Design review of a minibinder against DNA polymerase III subunit chi

The target was the chi subunit of DNA polymerase III, the enzyme that replicates bacterial chromosomes, from Undibacterium. The sequence used may cover only one domain.

Target sequence: MRIDFHSNVADRLSYCCRLIRKAYQADNHITVFHPDSRQLRILDEALWTISEQEFIPHASADSAQSKYSAVLLTAAEPTPVQTDKTSILLNLSQYTPQQFAQFERMIEIVSRNEDDIQAGRQRYRQYQQSGHELHHFQATA

Starting binder, a 66-residue minibinder: MLKTLNRQFRETKKVYLKTNRKANRLEDAGETGEEVKRLRAKVEFLVASLYFLHFAREAVKAILAQ

Here is the predicted structure of the unmutated complex.
Amino acid sequence: MRIDFHSNVADRLSYCCRLIRKAYQADNHITVFHPDSRQLRILDEALWTISEQEFIPHASADSAQSKYSAVLLTAAEPTPVQTDKTSILLNLSQYTPQQFAQFERMIEIVSRNEDDIQAGRQRYRQYQQSGHELHHFQATA
Amino acid sequence: MLKTLNRQFRETKKVYLKTNRKANRLEDAGETGEEVKRLRAKVEFLVASLYFLHFAREAVKAILAQ
């Protein structure tokens, strides 16, 4: 499966929102994972406030709106929903979700925070050694 | 019709954001009573309304593109 690894990200929240918008506009199904539900609450508000008119349908994976949304937010171990769309996992945690390989693609975002960098290097090495299709993008903003 | 739906979406979103932020503040302060339950129910209704308005807008756009 394909892994896109984005490093040197200055503002993870805004970078995440831009990736979600791009993936949604390309007609993908996106599951966003962070184990801290407070971080998902911050992302949820950011997605509601991207623009005055534009709306990216997004919902918690355990909500009533999840079946109407191509963007799901979850604090639980992520697994793909059944869909005709490409299934993408956006991993915002510092570890590799146990069932990540069930998705067609995974996107990693590593900030400039030292703990994130160290955890990210460890995951990057694991992906190289396991034979996944690994693409590295170094963020410029 | 589309202008009306866009206005309703904007107005409803403002109410949602205000209501959701208040519910979050009360929950973060440890409140679990009737006020928080009422705000959460209102948030659920507002989110459902926003989804309805969004898909109504998309349906109108599709009709106008024909």

The site comprised a helical stretch of the target (Arg41, Asp44, Glu45, Trp48, Thr49), the loop after it (Ser51 to Pro57), His58 in a strand, and further loop residues (Gln65, Tyr68, Ser69). The binder faced it with two helices. Every structure and outcome below was computed, and none was tested in the laboratory. Each trial was made on the best design so far, called the reference, and compared with it.

1. Y51Q, in the binder's second helix, was expected to reduce affinity. The tyrosine had rested against target Phe55, Pro57, Gln65 and Tyr68 while hydrogen bonding to the backbone of His58. Glutamine kept that bond and added one to target Ser69, but gave up the ring's broad contact. Polar bonds apparently could not replace an aromatic face here.

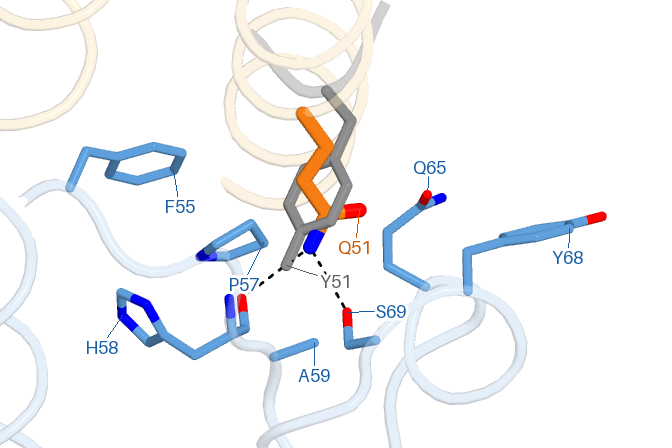
Y51Q near target Phe55, Pro57, His58, Gln65, Tyr68 and Ser69, with the old side chain in gray, the new one in orange and target residues in blue. Only one of the repeated predictions is pictured each time, with dashes for its possible hydrogen bonds; the text goes by what most predictions agree on, which may be fewer bonds.

2. For D28K and F55W together, the predicted effect was negative. Asp28, in the first helix, had formed a salt bridge with target Arg41, whereas lysine, sharing the arginine's charge, found no lasting partner. In the second helix, binder Phe55 had touched target Tyr68, and the tryptophan lay against Pro57 instead. Either change could have been responsible.

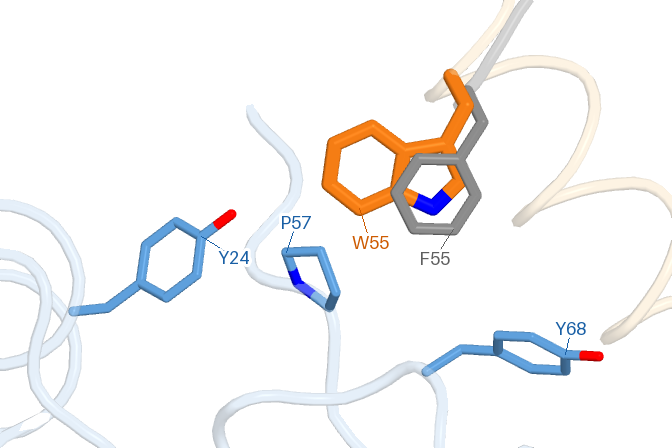
F55W with target Tyr24, Pro57 and Tyr68.

3. The first-helix swap F9V was expected to hurt. Valine still reached target Phe55, but contacts shifted elsewhere: among other changes, binder Tyr51 lost touch with target Phe55 and Tyr68. The larger ring may have helped seat the binder against this loop.

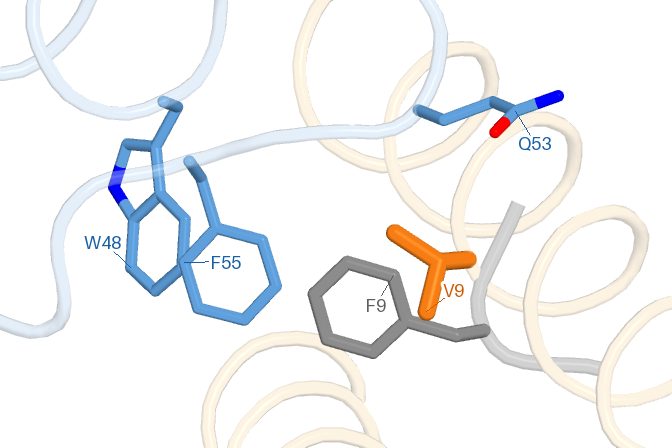
F9V with target Trp48, Gln53 and Phe55.

4. L17F, also in the first helix, was expected to reduce affinity sharply. Leucine had touched target Thr49, and phenylalanine spread onto Glu45 and Trp48 as well. However, binder Lys13, Tyr16 and Arg57 lost hydrogen bonds to target Ser51, Trp48 and Gln53, respectively. The ring was probably too bulky to fit without disturbing its neighbours.

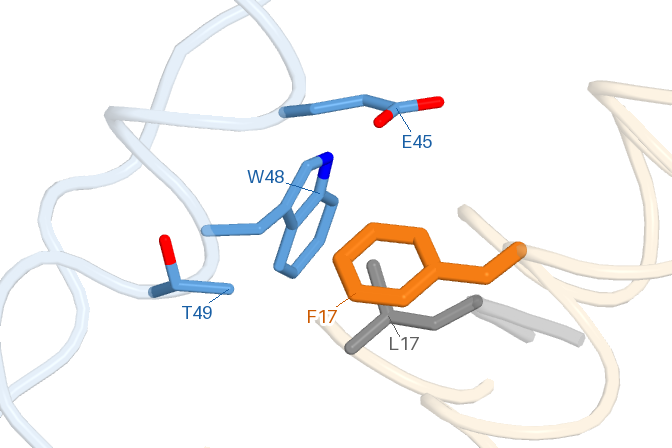
L17F with target Glu45, Trp48 and Thr49.

5. Pairing Y16Q with R57Y had a strongly negative predicted effect. Tyr16, in the first helix, had lain against target Trp48 and hydrogen bonded to it and to Asp44. Arg57, in the second, had bonded to target Gln53. The variant could not be placed reliably on the target, so its contacts were unknown, and this trial alone could not separate the swaps.

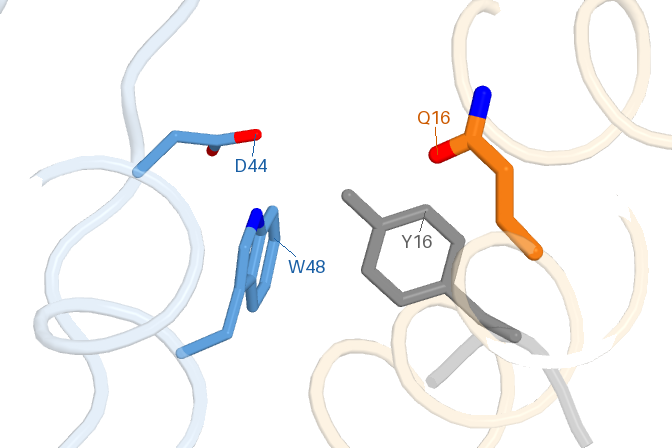
Y16Q with target Asp44 and Trp48.

6. K13N, in the first helix, was expected to hurt. Lysine had lain along target Trp48 and hydrogen bonded to the backbone of Trp48, Ser51 and Glu52. Asparagine kept only the Trp48 bond, though it also touched Glu52. A long side chain ending in a positive charge seemed better suited to reaching the carbonyl oxygens where the target's helix ended.

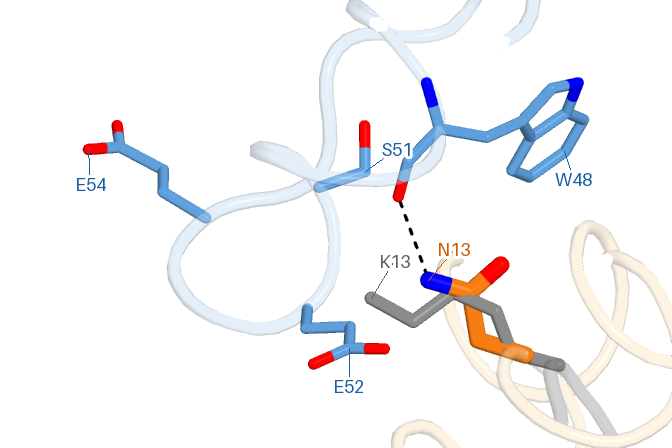
K13N with target Trp48, Ser51, Glu52 and Glu54.

7. With K13A, the predicted effect was strongly negative. Alanine made none of the lysine's hydrogen bonds and only grazed target Trp48. Binder Tyr51 also traded target Phe55 and Tyr68 for Trp48. The graded losses with asparagine and alanine suggested that lysine anchored the binder through both its reach and its bonds.

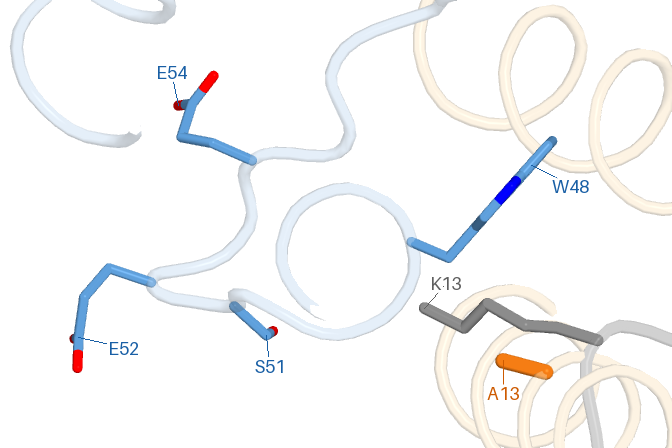
K13A with target Trp48, Ser51, Glu52 and Glu54.

8. Y16T was expected to reduce affinity greatly. It removed the ring that had met target Trp48 and the hydroxyl within reach of Asp44, and no dependable binding arrangement emerged. A single swap here was thus enough to unsettle the complex, although it did not reveal which part of the tyrosine mattered.

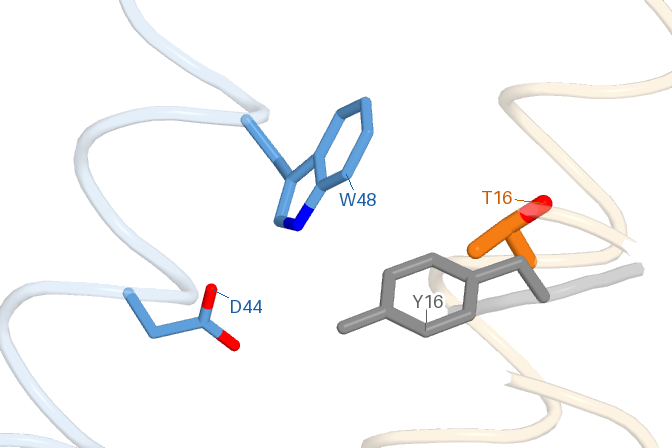
Y16T with target Asp44 and Trp48.

9. H54R, in the second helix, was expected to hurt badly. Histidine had nestled against target Phe55 and Pro57. Arginine kept the Phe55 contact and formed a salt bridge with target Glu54, but left Pro57, while binder Tyr51 came away from target Gln65 and Tyr68. The new charge pair seemingly came at the price of the fit a compact ring had allowed.

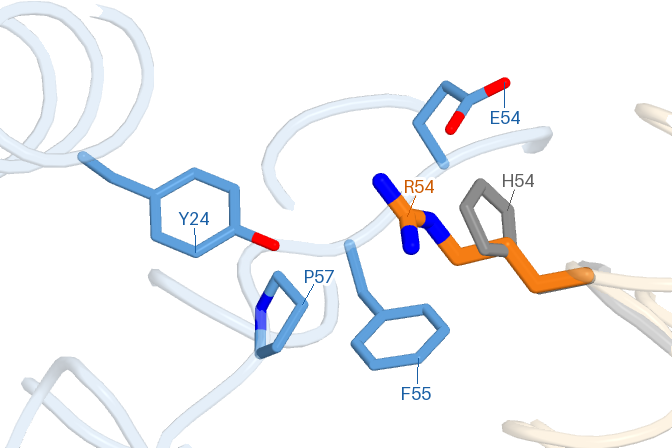
H54R with target Tyr24, Glu54, Phe55 and Pro57, the old binder overlaid on the new pose.

10. R10Y, in the first helix, left predicted affinity about the same. Arginine had leaned on target Glu52 without forming a salt bridge, and tyrosine did likewise, so the charge appeared to contribute little. The starting design remained the reference.

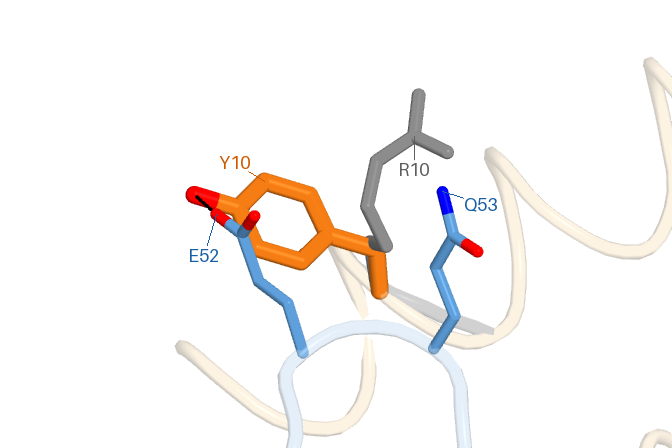
R10Y with target Glu52 and Gln53.

11. Y16F was expected to enhance affinity. Phenylalanine stayed against target Trp48 while giving up the hydrogen bonds to it and to Asp44, and binder Asp28 gained a salt bridge with target Arg38. Set beside the glutamine and threonine variants, this pointed to the ring as the essential part. The hydroxyl's bonds may not have repaid the cost of removing it from water. This design became the reference.

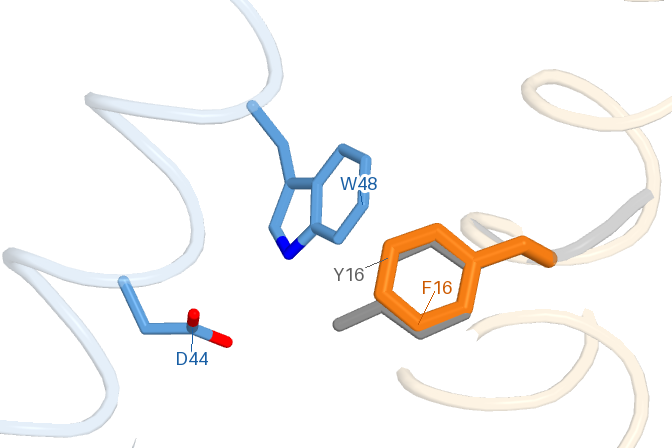
Y16F with target Asp44 and Trp48.

12. The predicted effect of N20R with N24Y, both in the first helix, was positive. Asn20 had hardly reached target Asp44, whereas the longer, positively charged arginine formed a salt bridge with it. Tyr24 lost the asparagine's hydrogen bond to target Arg41 but stayed against that side chain, a pairing that often suits aromatic rings. Binder Leu17 shifted from target Thr49 to Trp48, and the Asp28 bridge to target Arg38 disappeared. Neither swap could be credited alone, and both were carried into the new reference.

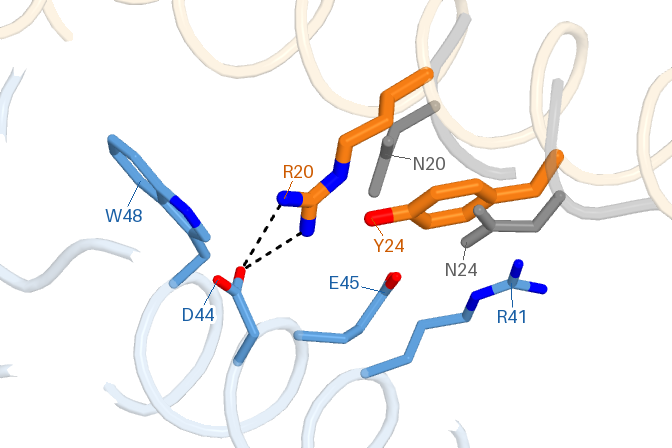
N20R and N24Y with target Arg41, Asp44, Glu45 and Trp48.

13. In the second helix, V47S was expected to reduce affinity. Valine had sat against target Gln65, which the smaller, polar serine scarcely reached. Binder Arg20 gained a salt bridge with target Glu45, but that apparently did not offset the lost nonpolar contact.

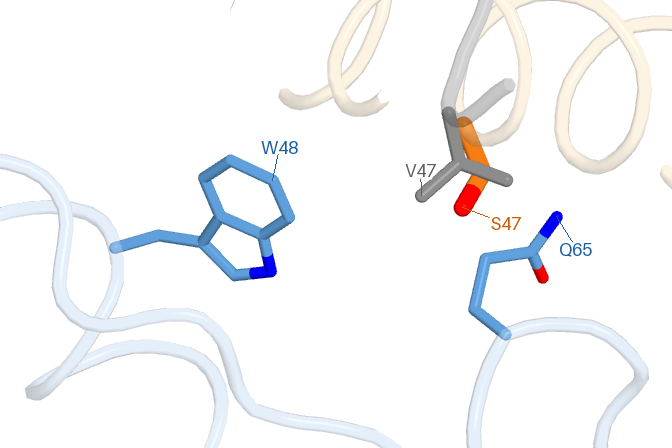
V47S with target Trp48 and Gln65.

14. L17N combined with Y24Q was expected to hurt considerably. Leucine's contact with target Trp48 and tyrosine's with Arg41 both dwindled to a light brush, although binder Arg20 picked up target Glu45 and Trp48. Replacing hydrophobic surface with amides probably loosened the first helix, but each swap's share was unknown.

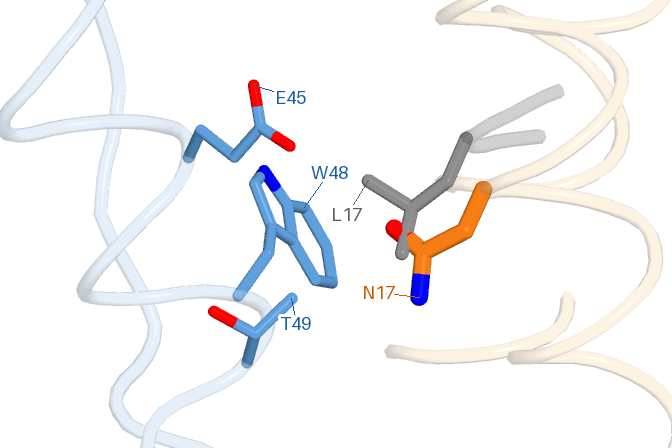
L17N with target Glu45, Trp48 and Thr49.

15. Y51F was expected to help. Phenylalanine lost the hydrogen bond to the backbone of target His58, kept the contacts with Phe55, Pro57, Gln65 and Tyr68, and added Trp48. Glutamine had earlier kept the bond without the ring and fared worse, so this pocket seemed chiefly to reward hydrophobic filling. The swap was kept in the reference.

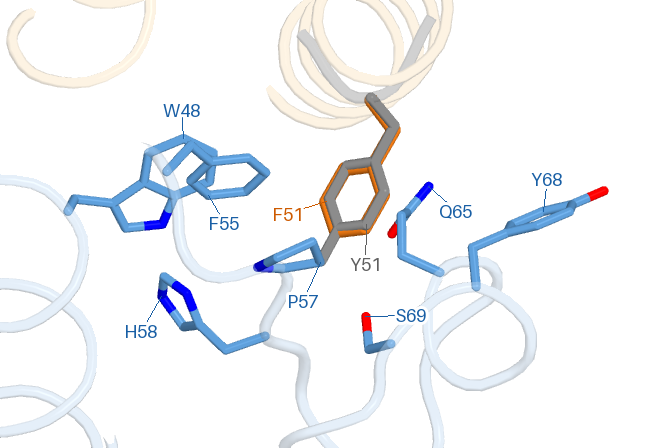
Y51F with target Trp48, Phe55, Pro57, His58, Gln65, Tyr68 and Ser69.

16. For K61H, in the second helix, the predicted effect was neutral. Neither lysine nor histidine held a persistent contact with the target, consistent with a position outside the working interface. The reference was unchanged.

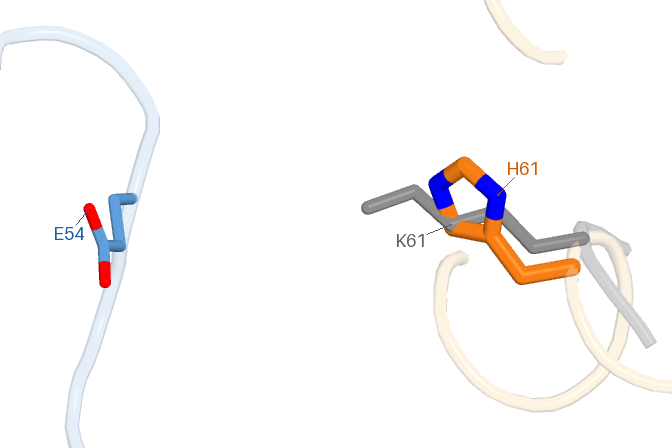
K61H with target Glu54.

17. R57Y on its own made no appreciable difference to predicted affinity and was not kept. By this stage Arg57 only skimmed target Phe55, and tyrosine made no stable contact. This suggested that Y16Q had driven the loss in trial 5, although the reference had changed since then.

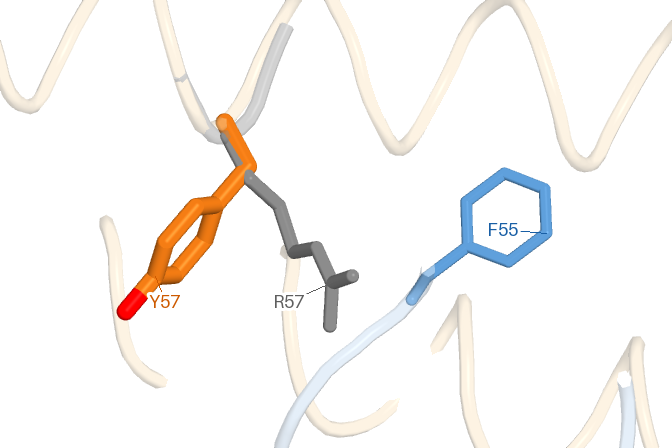
R57Y with target Phe55.

18. V47Y was expected to reduce affinity substantially. Tyrosine retained valine's contacts with target Trp48 and Gln65 and added a hydrogen bond to the backbone of His58, so the contacts did not explain the result. Crowding was one possibility. With serine also disfavored, a modest nonpolar side chain appeared to fit best.

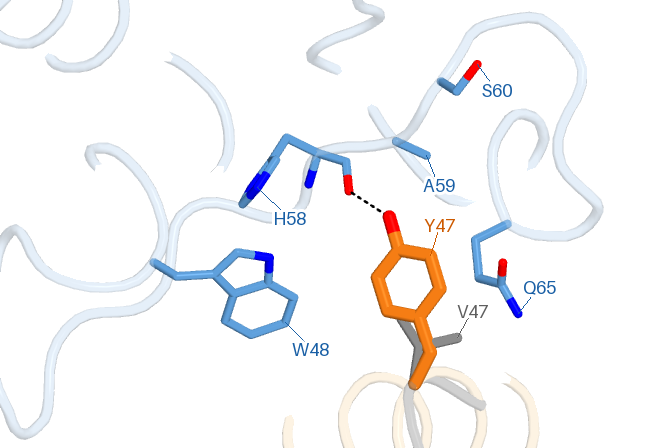
V47Y with target Trp48, His58, Ala59, Ser60 and Gln65.

The best design overall came from trial 15 and carried Y16F, N20R, N24Y and Y51F. Its predicted affinity was far better than the starting design's, and its interface was modelled with confidence.

Final sequence: MLKTLNRQFRETKKVFLKTRRKAYRLEDAGETGEEVKRLRAKVEFLVASLFFLHFAREAVKAILAQ

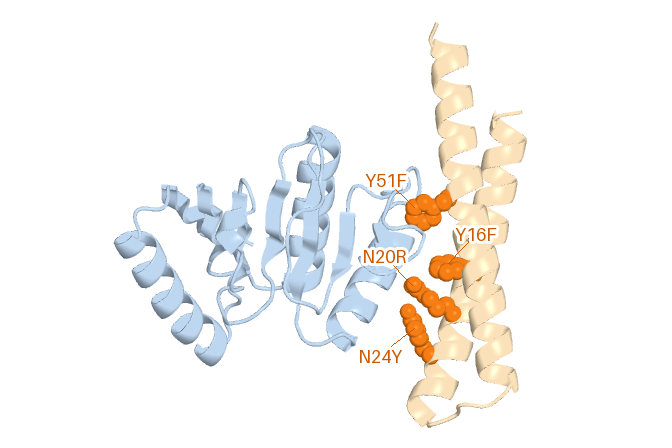
The whole final complex, with the target in pale blue, the binder in pale orange and the side chains that differ from the start as orange spheres.

The predictions favored a binder that enclosed target Trp48 with nonpolar side chains: phenylalanines at 16 and 51, leucines at 17 and 50, and valine at 47. Binder Phe51 also spanned target Phe55, Pro57, Gln65 and Tyr68, a patch further covered by the rings of binder Phe9, His54 and Phe55. Lysine was preferred at 13, where it could reach the target's backbone around Trp48. Along the target's charged helix, the best design set Arg20 against Asp44 and Glu45, Arg21 against Glu45, and Tyr24 and Asp28 against Arg41, although none of these was tested singly. Binder positions 10, 57 and 61 tolerated the single swaps tried.

The predictions argued against shortening binder residues 9 or 13, removing the rings at 16 or 51, putting bulky aromatics at 17 or 47, and placing serine at 47 or arginine at 54. Around target Trp48 and the neighbouring loop, they favored a close hydrophobic fit over a hydrogen bond or salt bridge gained at its expense.